# Tuning a helical minibinder against a CoA-binding domain

A tryptophan sits in one of the helices of this binding site, among other hydrophobic residues and flanked by loops. The site belongs to a CoA-binding domain-containing protein from the leotiomyceta fungi, and the binder is an 80-residue helical miniprotein.

Target: MPTTRSSTRPAAPEPTMQTAARAFLSSPSFAVAGASSNPAKYGHILFTWYLSHSLPVTPLNPSSPSITIPSHPQPKSHATVPSPSALPHPGQTALSIVTPPAVTSKVLKEARDAGVRAVWLQPGSFGEEELAYAEREWPGRAVGGFGEGTRGAEGWCLLVDGEAAMRGREKM

Starting binder: MDERRRRLLEALEELLRAMRRGEGPFEELQAAFYKLAHQYHMATVRNPVSDELAERLDRVFDKLAQEFYRLKAEHEARRR

Folding the sequences together gives this model.
Amino acid sequence: MPTTRSSTRPAAPEPTMQTAARAFLSSPSFAVAGASSNPAKYGHILFTWYLSHSLPVTPLNPSSPSITIPSHPQPKSHATVPSPSALPHPGQTALSIVTPPAVTSKVLKEARDAGVRAVWLQPGSFGEEELAYAEREWPGRAVGGFGEGTRGAEGWCLLVDGEAAMRGREKM
Amino acid sequence: MDERRRRLLEALEELLRAMRRGEGPFEELQAAFYKLAHQYHMATVRNPVSDELAERLDRVFDKLAQEFYRLKAEHEARRR
């Protein structure tokens, strides 16, 4: 088939990851695997991104029963769950993953078994195997990798790509 | 080589100065913070062994994160 850009051809379809990001952010609730009390950690910043957008979010942390977030007028404590199976409503929950790849492999399997709605693999959390597993097990609802559509070519990141995906969510 | 990390350090320092001086709308400072936080995270992924440049990045990013959350709290209080 010719790859012309004439006015008689349909518009090119949106990149698959932009569609997956919109589907992810259309979820009723969210969780962050790798959430942290340390304000300089990626998992802390991701968790507070959800809070700033008034999105329901649960921190996953098998080591601590809570995390503390700087907040106005005073710091707030947020109870953690140790794994995806402990989420209140896993089937309605989209999971951001910011753990090292070996931990990510375990988290993905647990999320699959718990029926988690969607996954977003932050850059640094995946290798080829983790990304392939996520794309296979969450068709159309797995975000990750370094493909086209991401701003700045540093991988699909909630902090950078989430605002555009939020706006696309509203149009649906 | 280390040119990417040196540029990142300069950008972090510039944003820290802008935040401390209250330069620009909070939304622009927030967008810049999120972009640089992502780049800082990738620098730690690419260079997991701590060296002097990594220590400098860590120190400046800690200060930047502290300042960001201070500005965010102020912004939220004004919006009420």

All structures and binding changes here are computed predictions, not measurements. Each mutant is built on, and compared with, the best design so far, called the working design. Mutations are always in the binder.

## 1. Y34I

Tyr34, in the binder's second helix, rests against the target's Ile45, Trp49 and Leu159. With Y34I in place, the binder is predicted to fall far short of the working design. No reliable pose emerges, so we can only infer that a short, branched side chain cannot replace the ring.

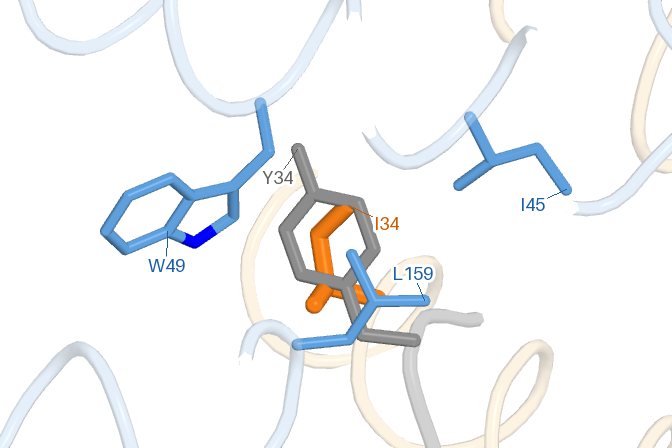
Y34I beside Ile45, Trp49 and Leu159, with the old side chain gray, the new one orange and target residues blue. In every panel, a dashed line is a polar contact in that particular model; the discussion ignores those that don't recur across predictions.

## 2. E14R/Y34Q

Glu14, in the first helix, has no lasting target contact, while Tyr34 lies on the hydrophobic patch. Following E14R/Y34Q, the modelled complex shows greatly impaired binding. Arg14 also stays clear of the target, and Gln34 keeps only Leu159. Losing the ring is the likelier cause, though the mutations are not separated.

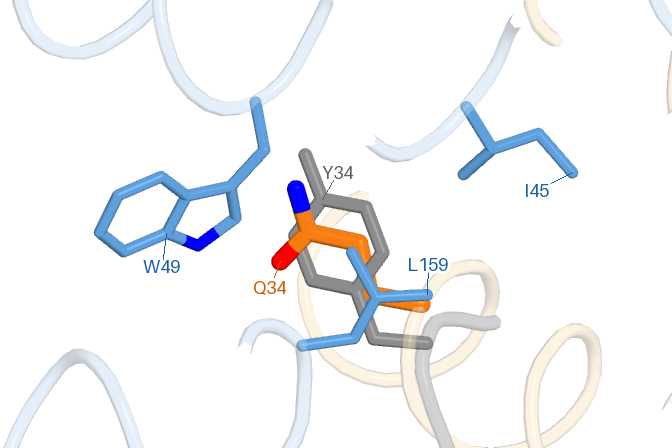
Y34Q with the target's Ile45, Trp49 and Leu159.

## 3. D62E

Asp62, in the third helix, grazes the target's Ala40. D62E is probably a neutral change, by the prediction. Glutamate grazes the same residue, so its extra length seems to find nothing useful.

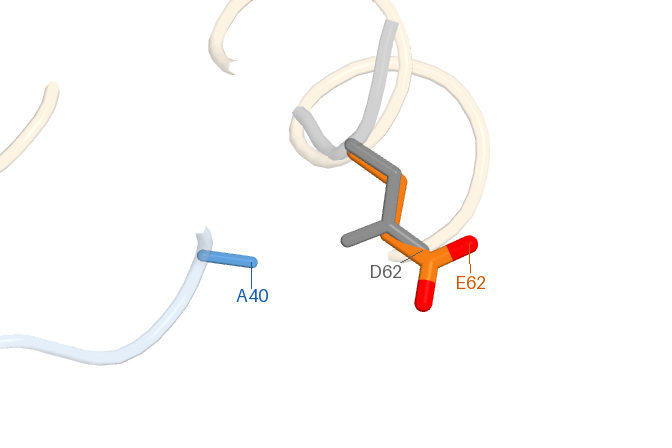
D62E near the target's Ala40.

## 4. Y34L

Leucine now replaces the tyrosine facing the target's Ile45, Trp49 and Leu159. The predicted call is that Y34L sharply reduces binding. Leu34 reaches only Leu159. Together with isoleucine, this suggests that hydrophobicity alone is not enough here.

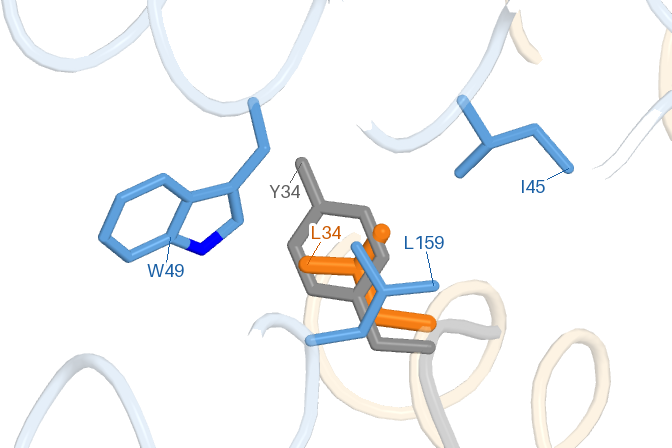
Y34L with the target's Ile45, Trp49 and Leu159.

## 5. Y34H/M42L

Tyr34 on the hydrophobic patch changes along with Met42, which lies against the target's Pro123 and Glu154. In the model, this variant seems to bind about as strongly as the working design. His34 touches only Leu159, and Leu42 only Glu154, which loses its salt bridges to the binder but gains a hydrogen bond from Gln39. Histidine has the same partner as leucine, so contacts do not explain the difference; its flat aromatic ring may matter.

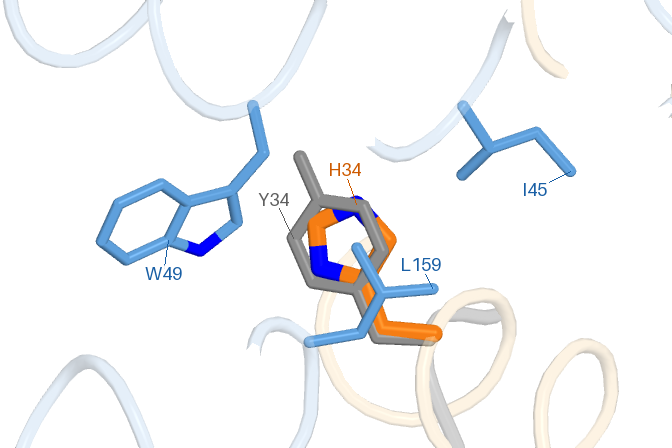
Y34H with the target's Ile45, Trp49 and Leu159.

## 6. K35R/Y69A

Lys35, in the second helix, skims the target's Val160. Tyr69, in the third, contacts Pro39, His44 and Thr48, hydrogen-bonding to the last. Against the working design, K35R/Y69A is predicted to leave a better binder, and it becomes the new working design.

Arg35 sits near the target's Arg151, an unpromising pairing of like charges. Ala69 meets Pro70, while the binder's Ala65 and Ala73 gain contact with Ala40 and Ser71, respectively. Perhaps the helix settles closer without the tyrosine, though this pair alone cannot assign credit.

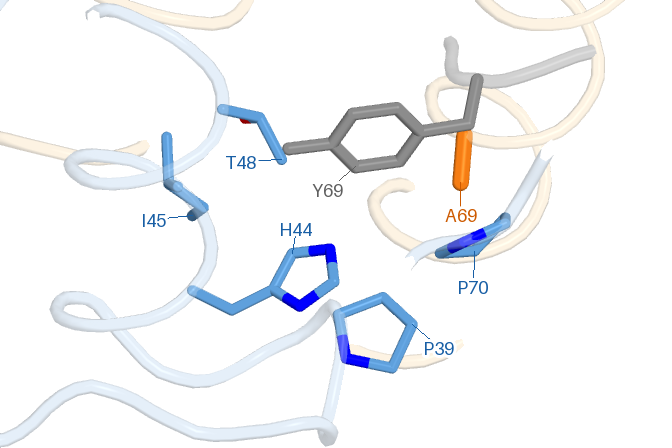
Y69A with the target's Pro39, His44, Ile45, Thr48 and Pro70.

## 7. R35W/A65F

Arg35 neighbors the target's Arg151, and Ala65 nestles against Pro39 and Ala40. With both aromatics in place, the binder is expected to underperform the working design badly. The model cannot place it with confidence. Crowding at position 65 is plausible, but either mutation could be responsible.

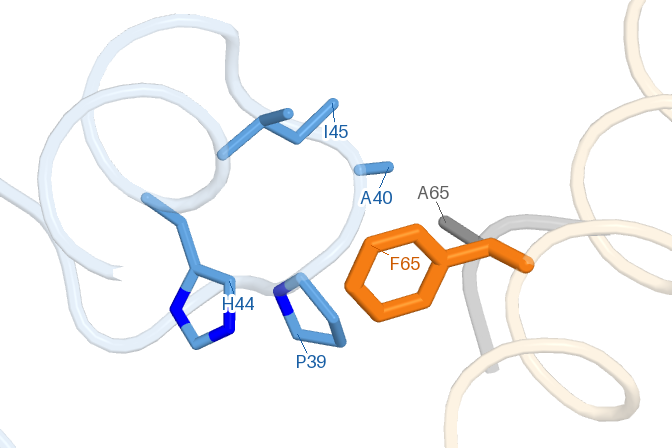
A65F with the target's Pro39, Ala40, His44 and Ile45.

## 8. A69Y

Ala69 touches the target's Pro70; this mutation restores tyrosine while keeping Arg35. Following A69Y, the complex shows weaker predicted binding. Tyr69 regains its old partners and hydrogen bond, but the binder's Ala65 leaves Ala40 and its Arg4 loses a salt bridge to Glu154. This isolates a benefit of alanine: a well-connected side chain may still hold its neighbors away from the target.

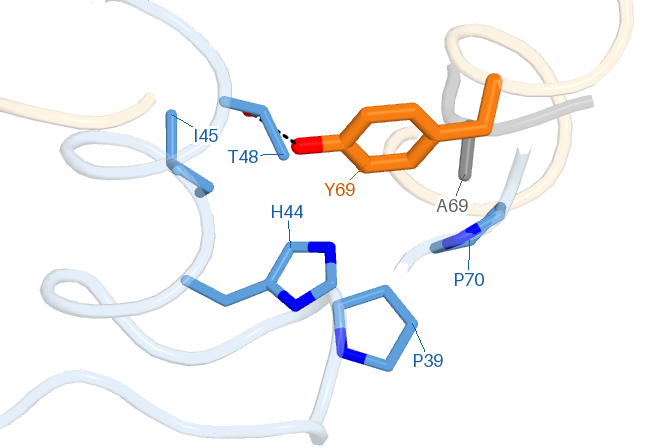
A69Y with the target's Pro39, His44, Ile45, Thr48 and Pro70.

## 9. A65Y/K72T

Ala65 lies on the target's Pro39 and Ala40, and Lys72, further along the third helix, hydrogen-bonds to Ser52. The prediction marks A65Y/K72T as probably a worse binder. The pose shifts: Tyr65 reaches Pro39, His44, Ile45 and Pro70, while Thr72 hardly reaches Ser52. The binder's Phe61 leaves Ala40, and its Val45 leaves Gly124. The ring may displace the binder, though shortening residue 72 could contribute.

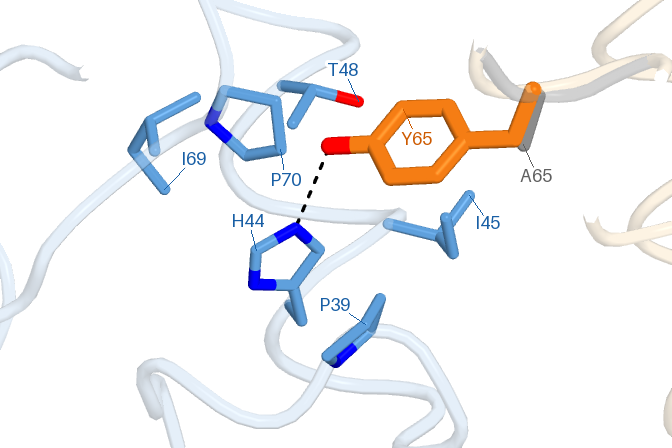
A65Y, with the old binder laid onto the new pose, beside the target's Pro39, His44, Ile45, Thr48, Ile69 and Pro70.

## 10. K72W

Lys72 offers the target a hydrogen bond to Ser52. The predicted verdict is that K72W enhances binding, and it is carried forward. Trp72 keeps a hydrogen bond to Ser52 and spreads over Thr48, Leu51 and Ile69. The binder's Ala73 also gains Pro70, and its Arg79 bonds to Ser54. Indole probably suits this spot because it combines a broad nonpolar face with a hydrogen-bond donor.

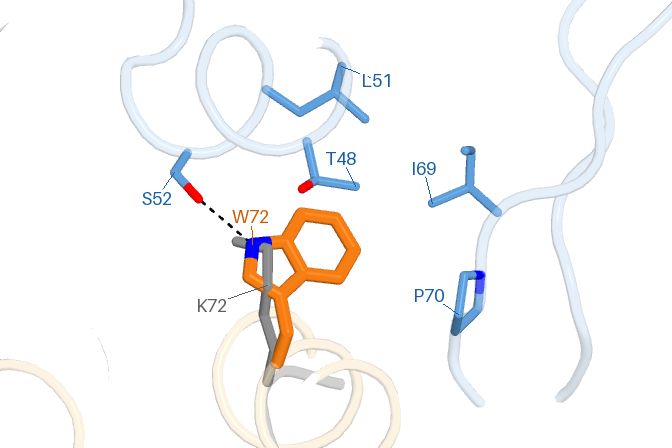
K72W with the target's Thr48, Leu51, Ser52, Ile69 and Pro70.

## 11. R79S

Arg79, near the binder's C-terminus, hydrogen-bonds to the target's Ser54. The R79S variant appears, in the model, to bind about as well as the working design. Ser79 makes no persistent contact, suggesting that this peripheral bond is worth little.

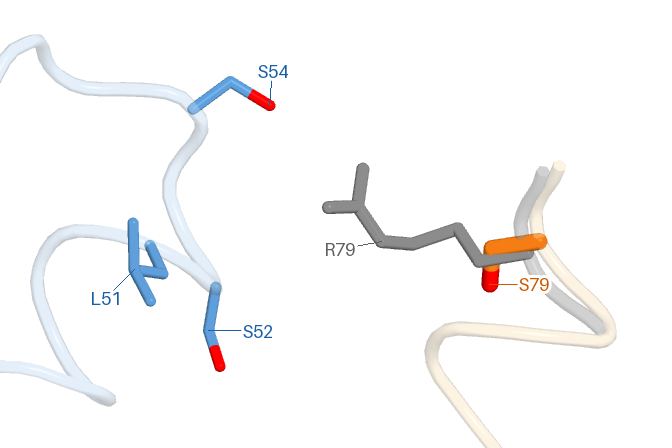
R79S with the target's Leu51, Ser52 and Ser54.

## 12. F33W

Phe33, in the second helix, leans on the target's Ile45. Against the working design, F33W is predicted to leave binding essentially unchanged. Trp33 leans on the same residue, so the larger ring apparently adds little. The Arg4 salt bridge to the target's Glu154 returns without evident benefit.

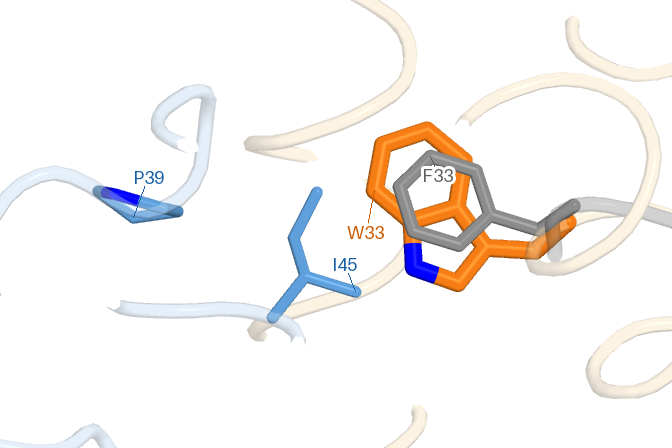
F33W with the target's Pro39 and Ile45.

## 13. D62Q

Asp62 now brushes the target's Asn38 and Ala40. With D62Q in place, the binder roughly matches the working design in predicted binding. Gln62 brushes the same pair, so charge seems to matter as little as length here.

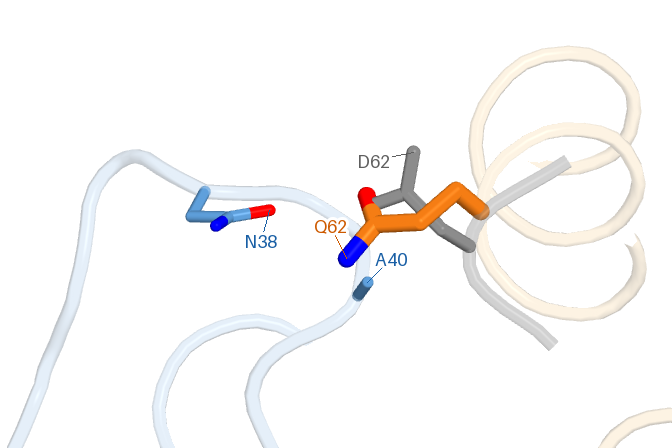
D62Q with the target's Asn38 and Ala40.

## 14. A65L/W72L

Ala65 sits against the target's Pro39 and Ala40, while Trp72 covers Thr48, Leu51 and Ile69 and bonds to Ser52. Following A65L/W72L, computed binding is severely impaired. Leu65 adds Ile45, but Leu72 has no stable partner, and the binder's Phe61, Ala69 and Ala73 each lose contact with a loop residue. Both the missing indole and the added bulk may loosen the third helix.

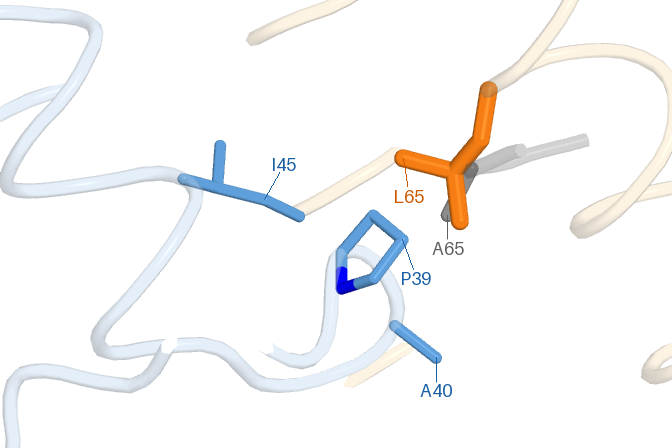
A65L with the target's Pro39, Ala40 and Ile45.

## 15. Y34H

Tyr34, still against the target's Ile45, Trp49 and Leu159, becomes histidine with no accompanying mutation. The prediction points to a probably neutral change. His34 again touches only Leu159, supporting the inference that an aromatic ring matters more than the breadth of its contacts.

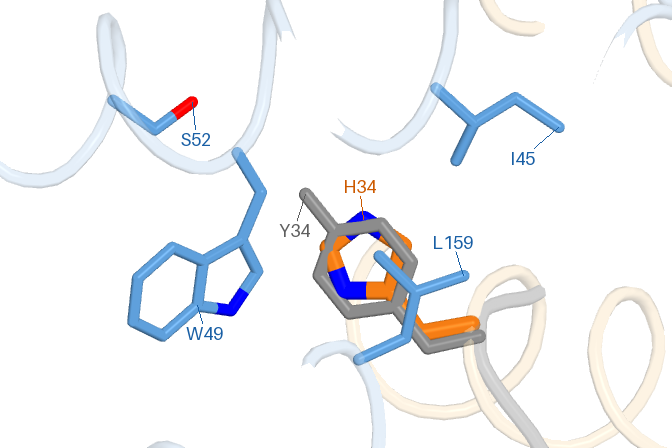
Y34H with the target's Ile45, Trp49, Ser52 and Leu159.

## What this target wants

The best design is mutant 10, carrying K35R/Y69A/K72W. It has a confidently modelled interface and is predicted to bind far better than the starting binder.

Final binder: MDERRRRLLEALEELLRAMRRGEGPFEELQAAFYRLAHQYHMATVRNPVSDELAERLDRVFDKLAQEFARLWAEHEARRR

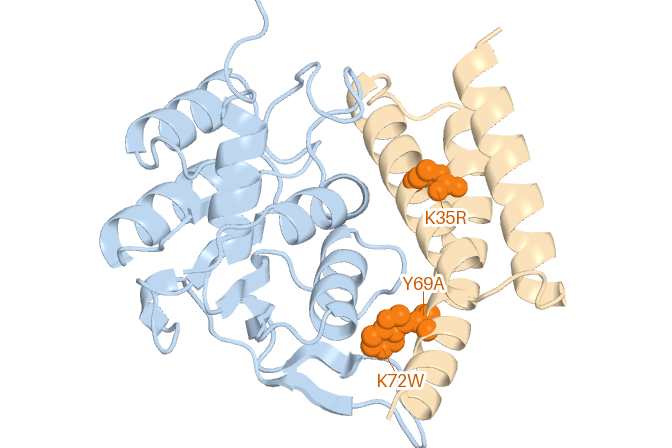
The final complex, with the target pale blue, the binder pale orange and side chains that differ from the start as orange spheres.

The predictions favor aromatic anchors on both contacting helices. Binder position 34, facing the target's Ile45, Trp49 and Leu159, suits tyrosine or histidine; avoid isoleucine, leucine and probably glutamine. Position 72 suits tryptophan, which covers Thr48, Leu51 and Ile69 while bonding to Ser52.

Beside the target's Pro39, Ala40 and Pro70, the predictions favor small side chains. Alanine beats tyrosine at binder position 69, and every enlargement at 65 fares worse, though always alongside another mutation.

The binder's His38, His41 and Phe61 also carry the modelled interface, the histidines against the target's Tyr42 and the phenylalanine against Ala40 and Ile45, but they remain untested. Arg35 has no demonstrated benefit of its own. Position 33 accepts phenylalanine or tryptophan, and the polar swaps at peripheral positions 62 and 79 make little predicted difference.